The target was the MTTase N-terminal domain of the ribosomal protein uS12 methylthiotransferase RimO from Acidothermus cellulolyticus.

Target sequence: RTVRLIRLGCARNDVDAEELAARLVDAGWRLTEAPSADVTVVNTCGFIEAAKQESIDTLLEAADGSTRVVAVGCLAERYGAALADAMPEATILSFDDYPVIAQRLEDVLA

Starting nanobody, numbered sequentially: DVQLVESGGGLVQPGGSLRLSCVASGFPVFLFRMGWVRQAPGKGLEWVSEINMRGRTYYADSVKGRFAISRDNAKNTLYLQMNRLKPEDTAVYYCARGEYRSPEFPYAGQGTQVTVSS

The predicted pose of the binder on its target:
Amino acid sequence: RTVRLIRLGCARNDVDAEELAARLVDAGWRLTEAPSADVTVVNTCGFIEAAKQESIDTLLEAADGSTRVVAVGCLAERYGAALADAMPEATILSFDDYPVIAQRLEDVLA
Amino acid sequence: DVQLVESGGGLVQPGGSLRLSCVASGFPVFLFRMGWVRQAPGKGLEWVSEINMRGRTYYADSVKGRFAISRDNAKNTLYLQMNRLKPEDTAVYYCARGEYRSPEFPYAGQGTQVTVSS
Repeated sequence: RTVRLIRLGCARNDVDAEELAARLVDAGWRLTEAPSADVTVVNTCGFIEAAKQESIDTLLEAADGSTRVVAVGCLAERYGAALADAMPEATILSFDDYPVIAQRLEDVLA
Repeated sequence: DVQLVESGGGLVQPGGSLRLSCVASGFPVFLFRMGWVRQAPGKGLEWVSEINMRGRTYYADSVKGRFAISRDNAKNTLYLQMNRLKPEDTAVYYCARGEYRSPEFPYAGQGTQVTVSS
């Protein structure tokens, strides 16, 4: 199982990305930079308007590919339900999902 | 819970300008394809302009160069700036919200009347 982690925005997302990466590797996931990963996790940012737009652009670009798209981070947390409505193909996770991220990604592929 | 409320219509002479506003409730405008459609007296709906989720703007040939669509995400508001208005622009203008990967606009407001007359 392969996962691409894309991080956007702030220092909080950098720390969270390291935690997510460690949990996924410990669960047997292989990190990759390939756009064709089984799952692409976009660590979104909603702090300023430019970061919101970069997050939307990144999610749309990933959704056009052959990968399963998962949104995490502060944009996903703040706009969760509306984002799920706007992009039904993407899975939206909250900060509360981070301790069980590996199980959540397995569920996306099931 | 999706609500779109248009305003800014009115009577204007040919060559004049108006700015239409559309305040959205129940969803953030920046996450959706948003647009304006209009209905002239005795005619069907005509697509006028839209702005997509990437922020790109598109216009019908009949309004290109005269109208400008924009949004203010902080106010959750969509705008249509209409310049060099012509009598054929007379219509009810509706604010509309699209759906992901669909050309349709399943949500629209009640509309605002624009009348261009001497």

All structures and binding effects described here were computed rather than measured.

For the F32->K, Y100->R mutant, predicted affinity improved. Binder F32 had rested against target D85 and A86, whereas K32 formed a salt bridge with D85. Binder Y100 had lain along target M87, P88 and E89; R100 paired with E89, hydrogen-bonded to the A86 backbone and touched L60. Positive charges probably suited this acidic surface better than aromatic rings. This mutant became the parent sequence.

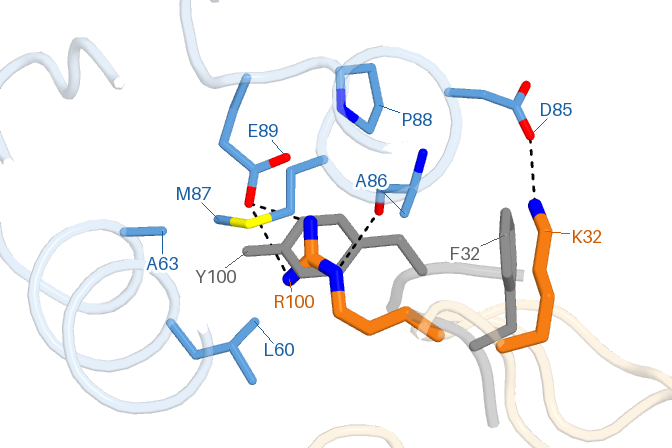
F32->K and Y100->R near target D85, A86 and E89, with old side chains gray, new ones orange and target residues blue. In every panel, a dashed line is a polar contact in that particular model; only those that persist from model to model count as bonds in the text.

As far as predicted binding went, R56->N with R100->Y was detrimental. Binder position 56 made no stable contact either way. The tyrosine replaced the salt bridge to target E89 with a hydrogen bond and lost target L60 and A86, suggesting that arginine's charge and reach mattered.

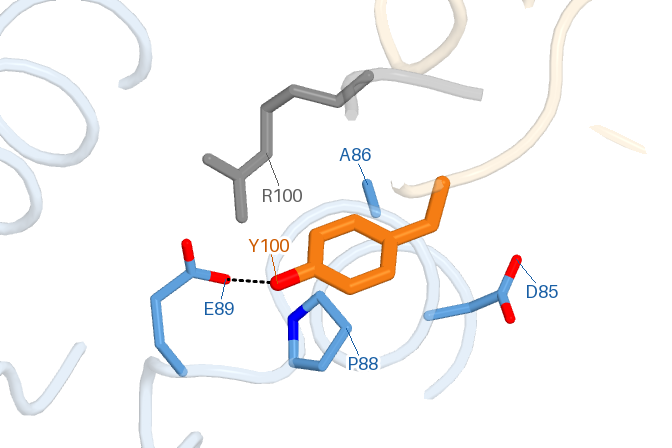
R100->Y near target P88 and E89, with the old binder superimposed on the new pose.

When P28->V and K32->Y were introduced, the modelled complex was weaker. Binder V28 kept target Y79 but lost A82. Binder Y32 leaned on target A86 instead of pairing with D85, probably a poor exchange.

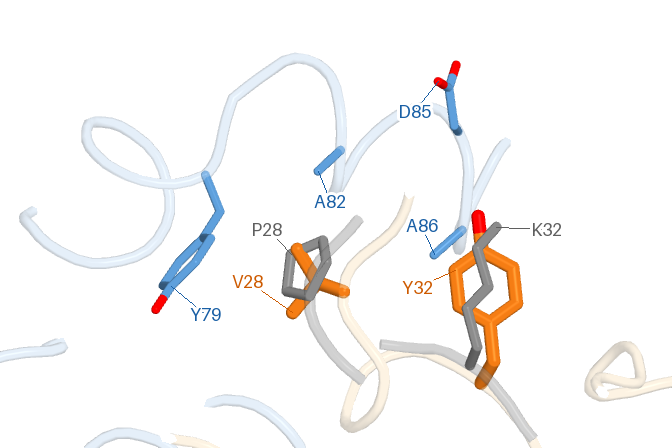
P28->V and K32->Y near target Y79, A82, D85 and A86.

The computed verdict on K32->R with R100->I was a large loss. No reliable pose emerged, so the new contacts were unknown, although isoleucine could not have retained the salt bridge to target E89.

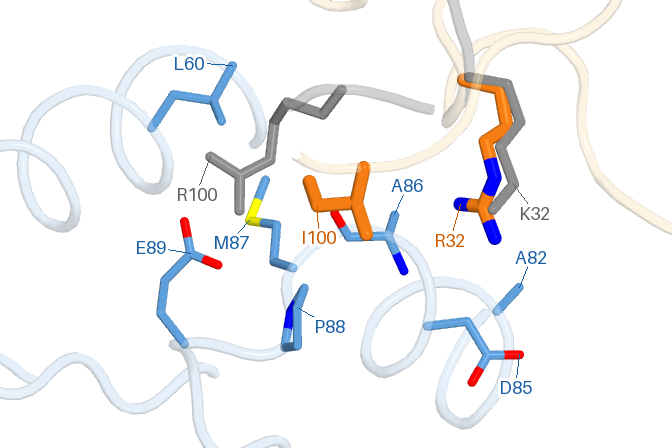
K32->R and R100->I near target D85 and E89.

As a result of P28->W, F30->L and R54->K, predicted affinity decreased. Each position shed a target contact: A82 from binder position 28, L75 from 30, and the D64 salt bridge from 54. Binder N73 also lost its hydrogen bond to target E49. Any of these could have contributed.

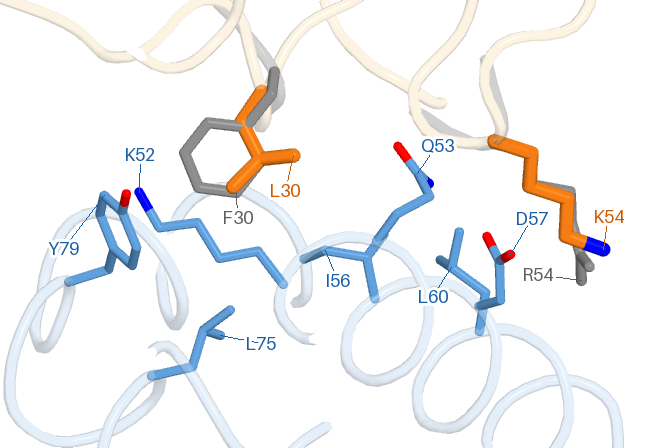
F30->L and R54->K near target I56, L60, L75 and Y79.

For the M53->L, R100->Y, S102->G mutant, predicted affinity declined sharply. Binder L53 retained target I56 and L60 but not A86, while position 102 made no lasting contact. Binder Y100 again offered target E89 a hydrogen bond in place of a salt bridge. Glycine may also have loosened the binder loop.

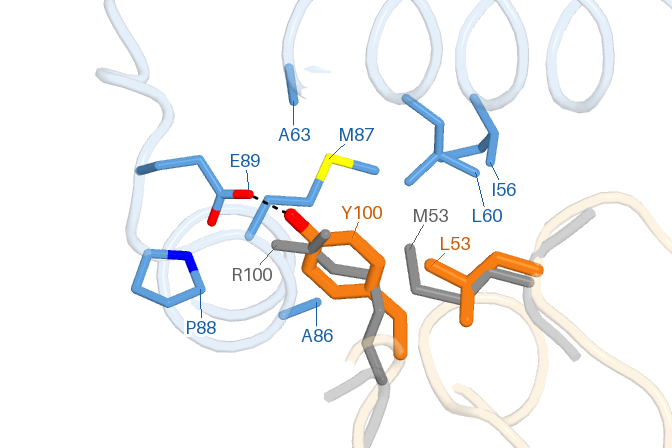
M53->L and R100->Y near target I56, L60, A86 and E89.

For predicted target binding, the combination of P28->W, G55->L and R101->K was beneficial. Binder L55 settled against target Q53, which glycine had only grazed, and this added packing plausibly helped. Binder W28 kept target Y79 but lost A82, and binder K101 preserved the salt bridge to target E89. Elsewhere, binder L31 gained target A86, and binder R54 switched from target D64 to D57. All three mutations entered the parent sequence.

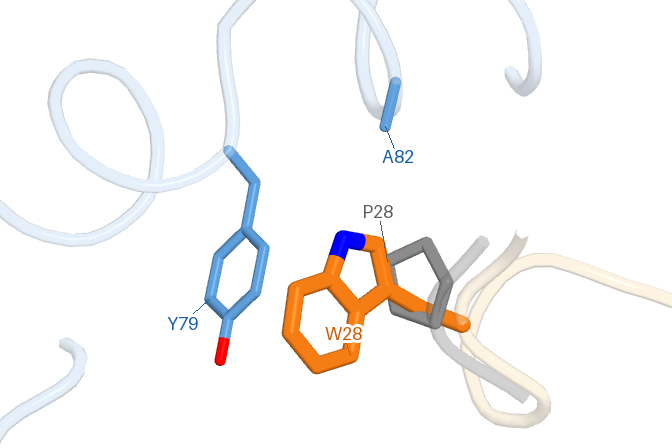
P28->W near target Y79 and A82.

When W28->V, M53->A and R56->N were introduced, the predicted complex was weaker. Binder V28 added target A82, and position 56 remained unengaged. Binder A53 kept the backbone hydrogen bond to target Q53 but lost I56, L60 and A86, probably leaving that hydrophobic patch underfilled.

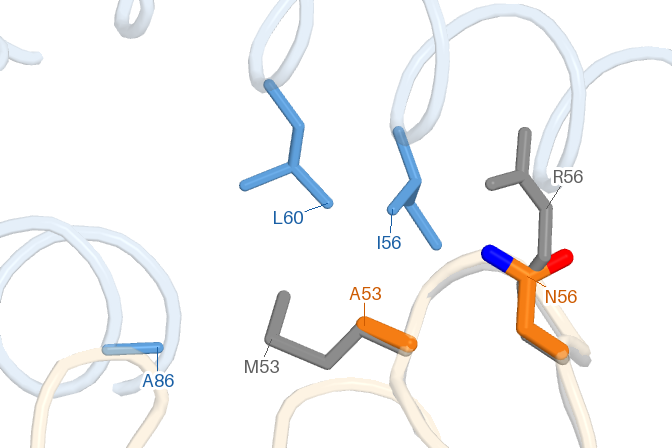
M53->A and R56->N with target I56, L60 and A86.

Evaluation of M53->L, L55->R and R100->Y returned a predicted loss. Binder L53 held only its backbone hydrogen bond to target Q53, and binder R55 scarcely reached that residue. Binder Y100 gave up the salt bridge to target E89. Both packing and charge pairing appeared to suffer.

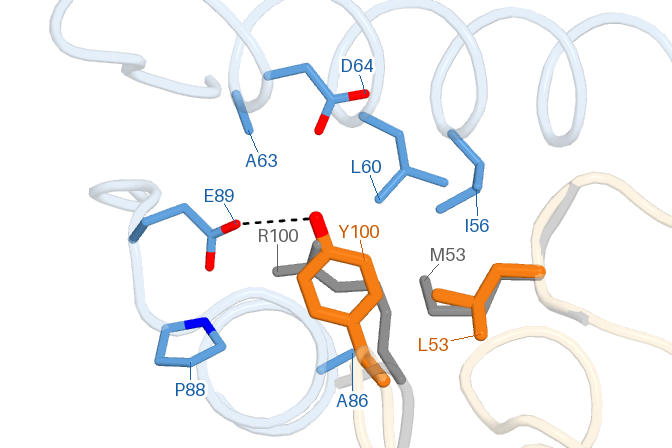
M53->L and R100->Y near target I56, L60, A86 and E89.

As a result of F30->L, K32->Y and M53->L, computed affinity fell steeply. Binder position 30 lost target I56, position 32 lost its salt bridge to target D85, and position 53 lost target A86. Leucine, though hydrophobic, apparently matched neither phenylalanine's breadth nor methionine's reach.

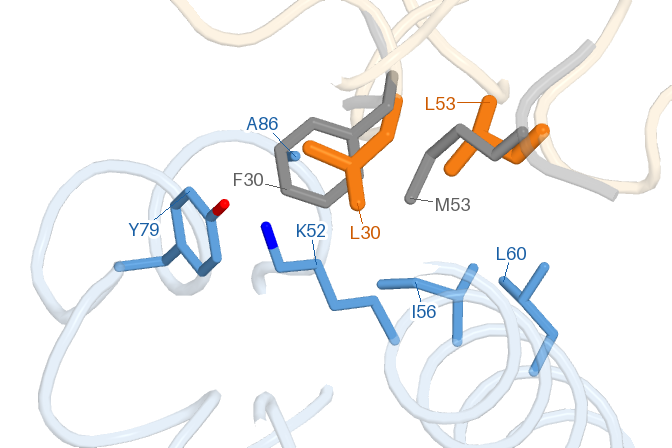
F30->L and M53->L near target I56, L60, Y79 and A86.

For the R56->N, T57->I mutant, predicted affinity improved. Neither binder position contacted the target consistently before or after, so the contacts did not explain the gain. Both mutations joined the parent sequence.

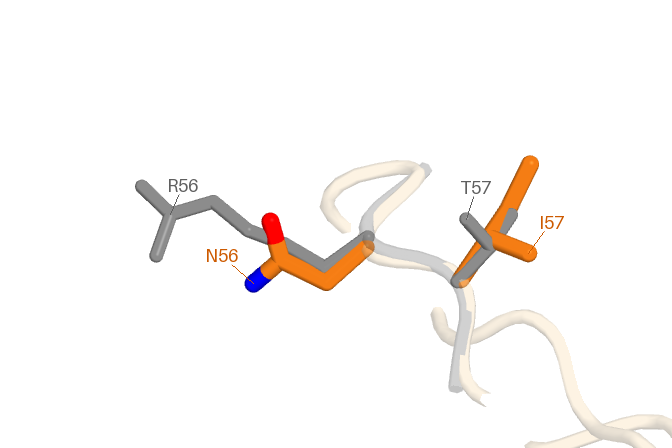
R56->N and T57->I, with no target residue near enough to be drawn.

As far as modelled binding went, W28->Y, F30->D and L31->I were together strongly detrimental. Binder Y28 added target A82, and binder I31 traded target L83 for I56 and Y79. Binder D30 formed a salt bridge with target K52 and a hydrogen bond with Y79, but lost I56 and approached the negatively charged E49. Repulsion and lost nonpolar packing probably outweighed the new polar bonds.

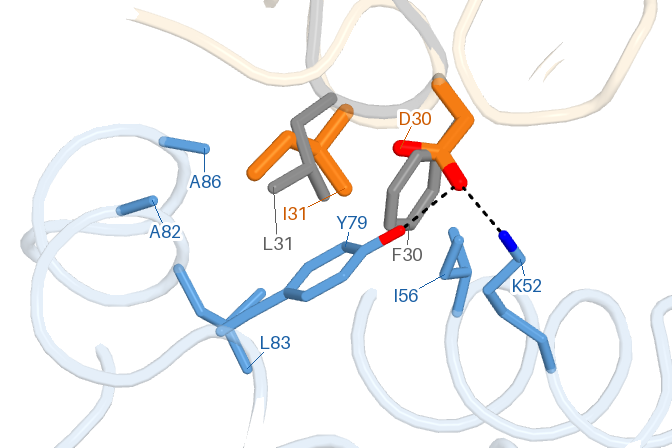
F30->D and L31->I near target K52, I56, Y79 and L83.

When W28->M and L55->M were introduced, the modelled complex was weaker. The methionines still touched target Y79 and Q53, respectively, while binder R54 moved from target D57 back to D64. These similar contacts offered no clear explanation.

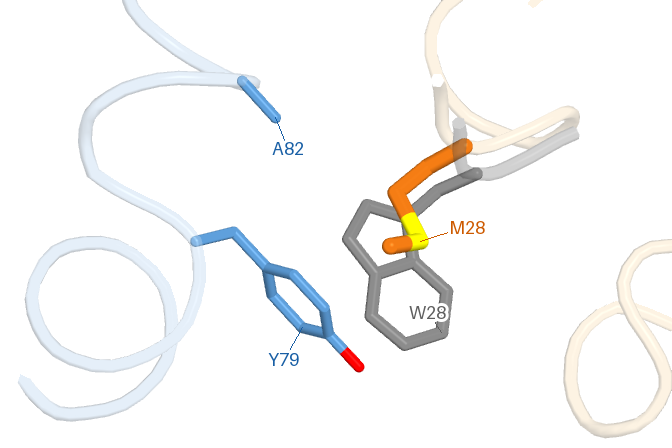
W28->M near target Y79 and A82.

The computed verdict on the reversions W28->P, R100->Y and K101->R was a large loss. Binder P28 regained target A82, and binder R101 added bonds to target A63 and D64. These apparently could not compensate for binder Y100, which lay along the target loop without the E89 salt bridge or the A86 backbone hydrogen bond.

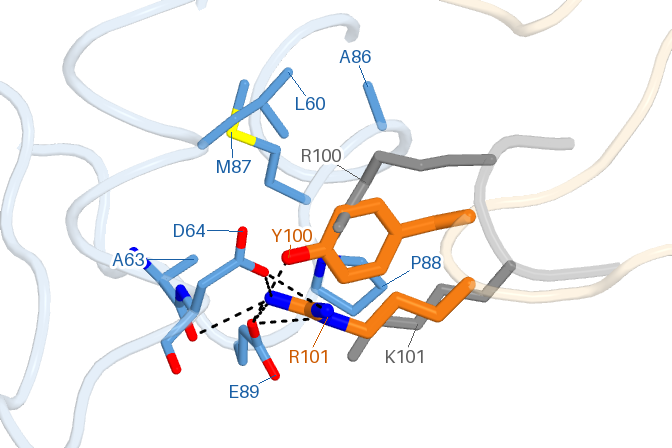
R100->Y and K101->R near target A63, D64, A86 and E89.

As a result of F30->L, L55->I and R100->V, predicted affinity decreased greatly. The pose was too uncertain to assign contacts. Removing the ring beside target I56 and Y79 and the charge beside target E89 were plausible causes.

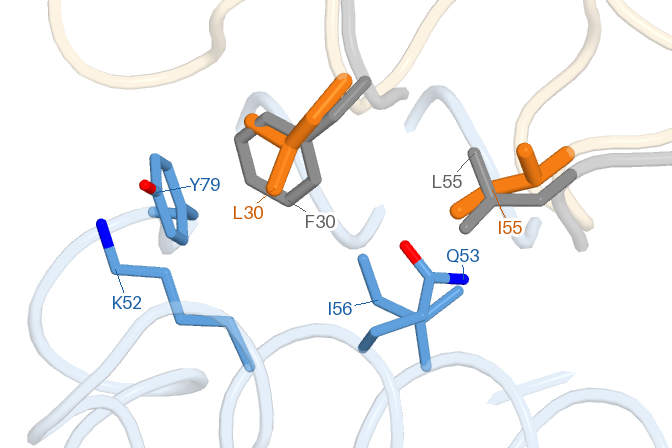
F30->L and L55->I near target K52, Q53, I56 and Y79.

For the F30->L, L31->F mutant, predicted affinity declined. Binder L30 lost target K52, while binder F31 kept its predecessor's contacts and added target I56 and Y79. An aromatic ring one position along seemed no substitute for binder F30.

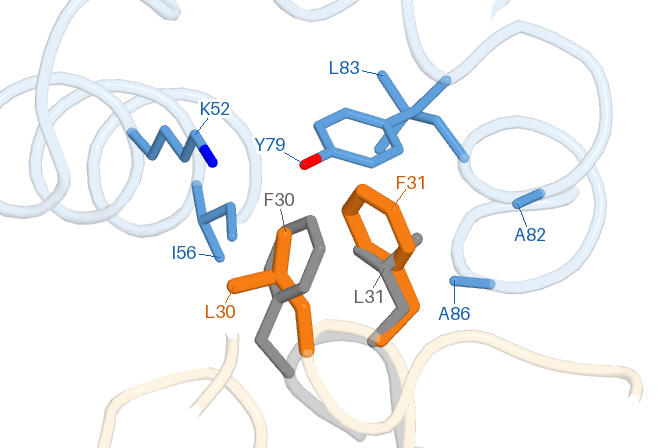
F30->L and L31->F near target K52, I56, Y79 and L83.

For predicted binding, L55->H, E99->T and R100->Q were jointly very detrimental. Binder H55 still met target Q53, and binder T99 removed a like-charge approach to target D85. However, binder Q100 made no stable contact, and binder K101 also let go of target E89. Losing both salt bridges probably overwhelmed any relief from repulsion.

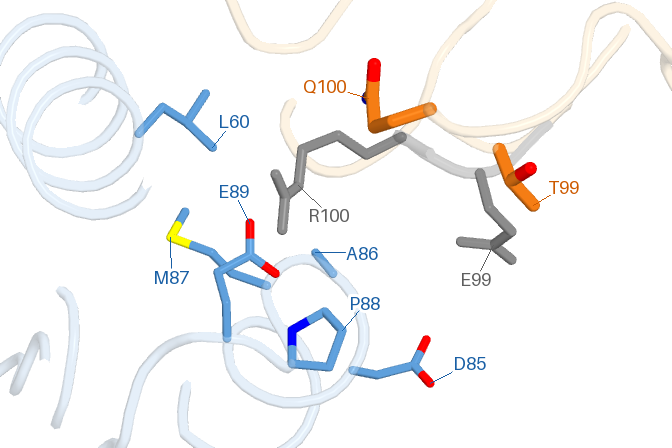
E99->T and R100->Q near target D85, A86 and E89.

The best design carried P28->W, F32->K, G55->L, R56->N, T57->I, Y100->R and R101->K. It had a confidently modelled interface and was predicted to bind far better than the starting nanobody.

Final sequence: DVQLVESGGGLVQPGGSLRLSCVASGFWVFLKRMGWVRQAPGKGLEWVSEINMRLNIYYADSVKGRFAISRDNAKNTLYLQMNRLKPEDTAVYYCARGERKSPEFPYAGQGTQVTVSS

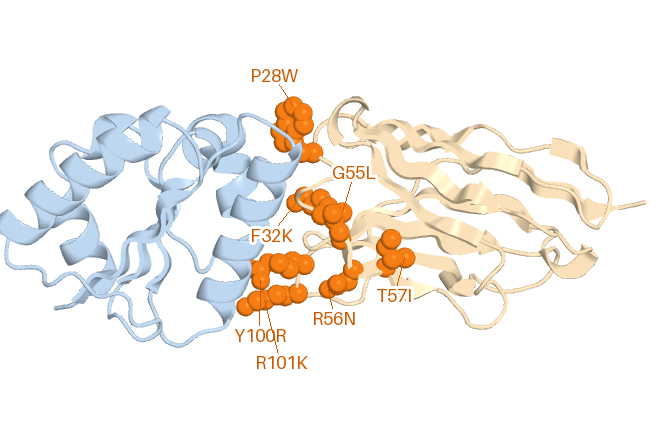
The whole final complex, with the target pale blue, the binder pale orange and side chains differing from the start as orange spheres.

Overall, the predictions favored a hydrophobic center flanked by positive charges, although no mutation was tested alone and individual roles remained inferences. In the center, they favored an aromatic binder F30 against target K52, I56 and Y79, binder L31 against target A82, L83 and A86, and a long, flexible binder M53 across target I56, L60 and A86. Binder W28 and L55 added packing against target Y79 and Q53. Around these, the preferred salt bridges joined binder K32 to target D85, binder R54 to target D57, and binder R100 and K101 to target E89. Every mutant that replaced binder R100 fared worse. The predictions also disfavored combinations placing leucine or aspartate at binder position 30, tyrosine at 32, or leucine or alanine at 53.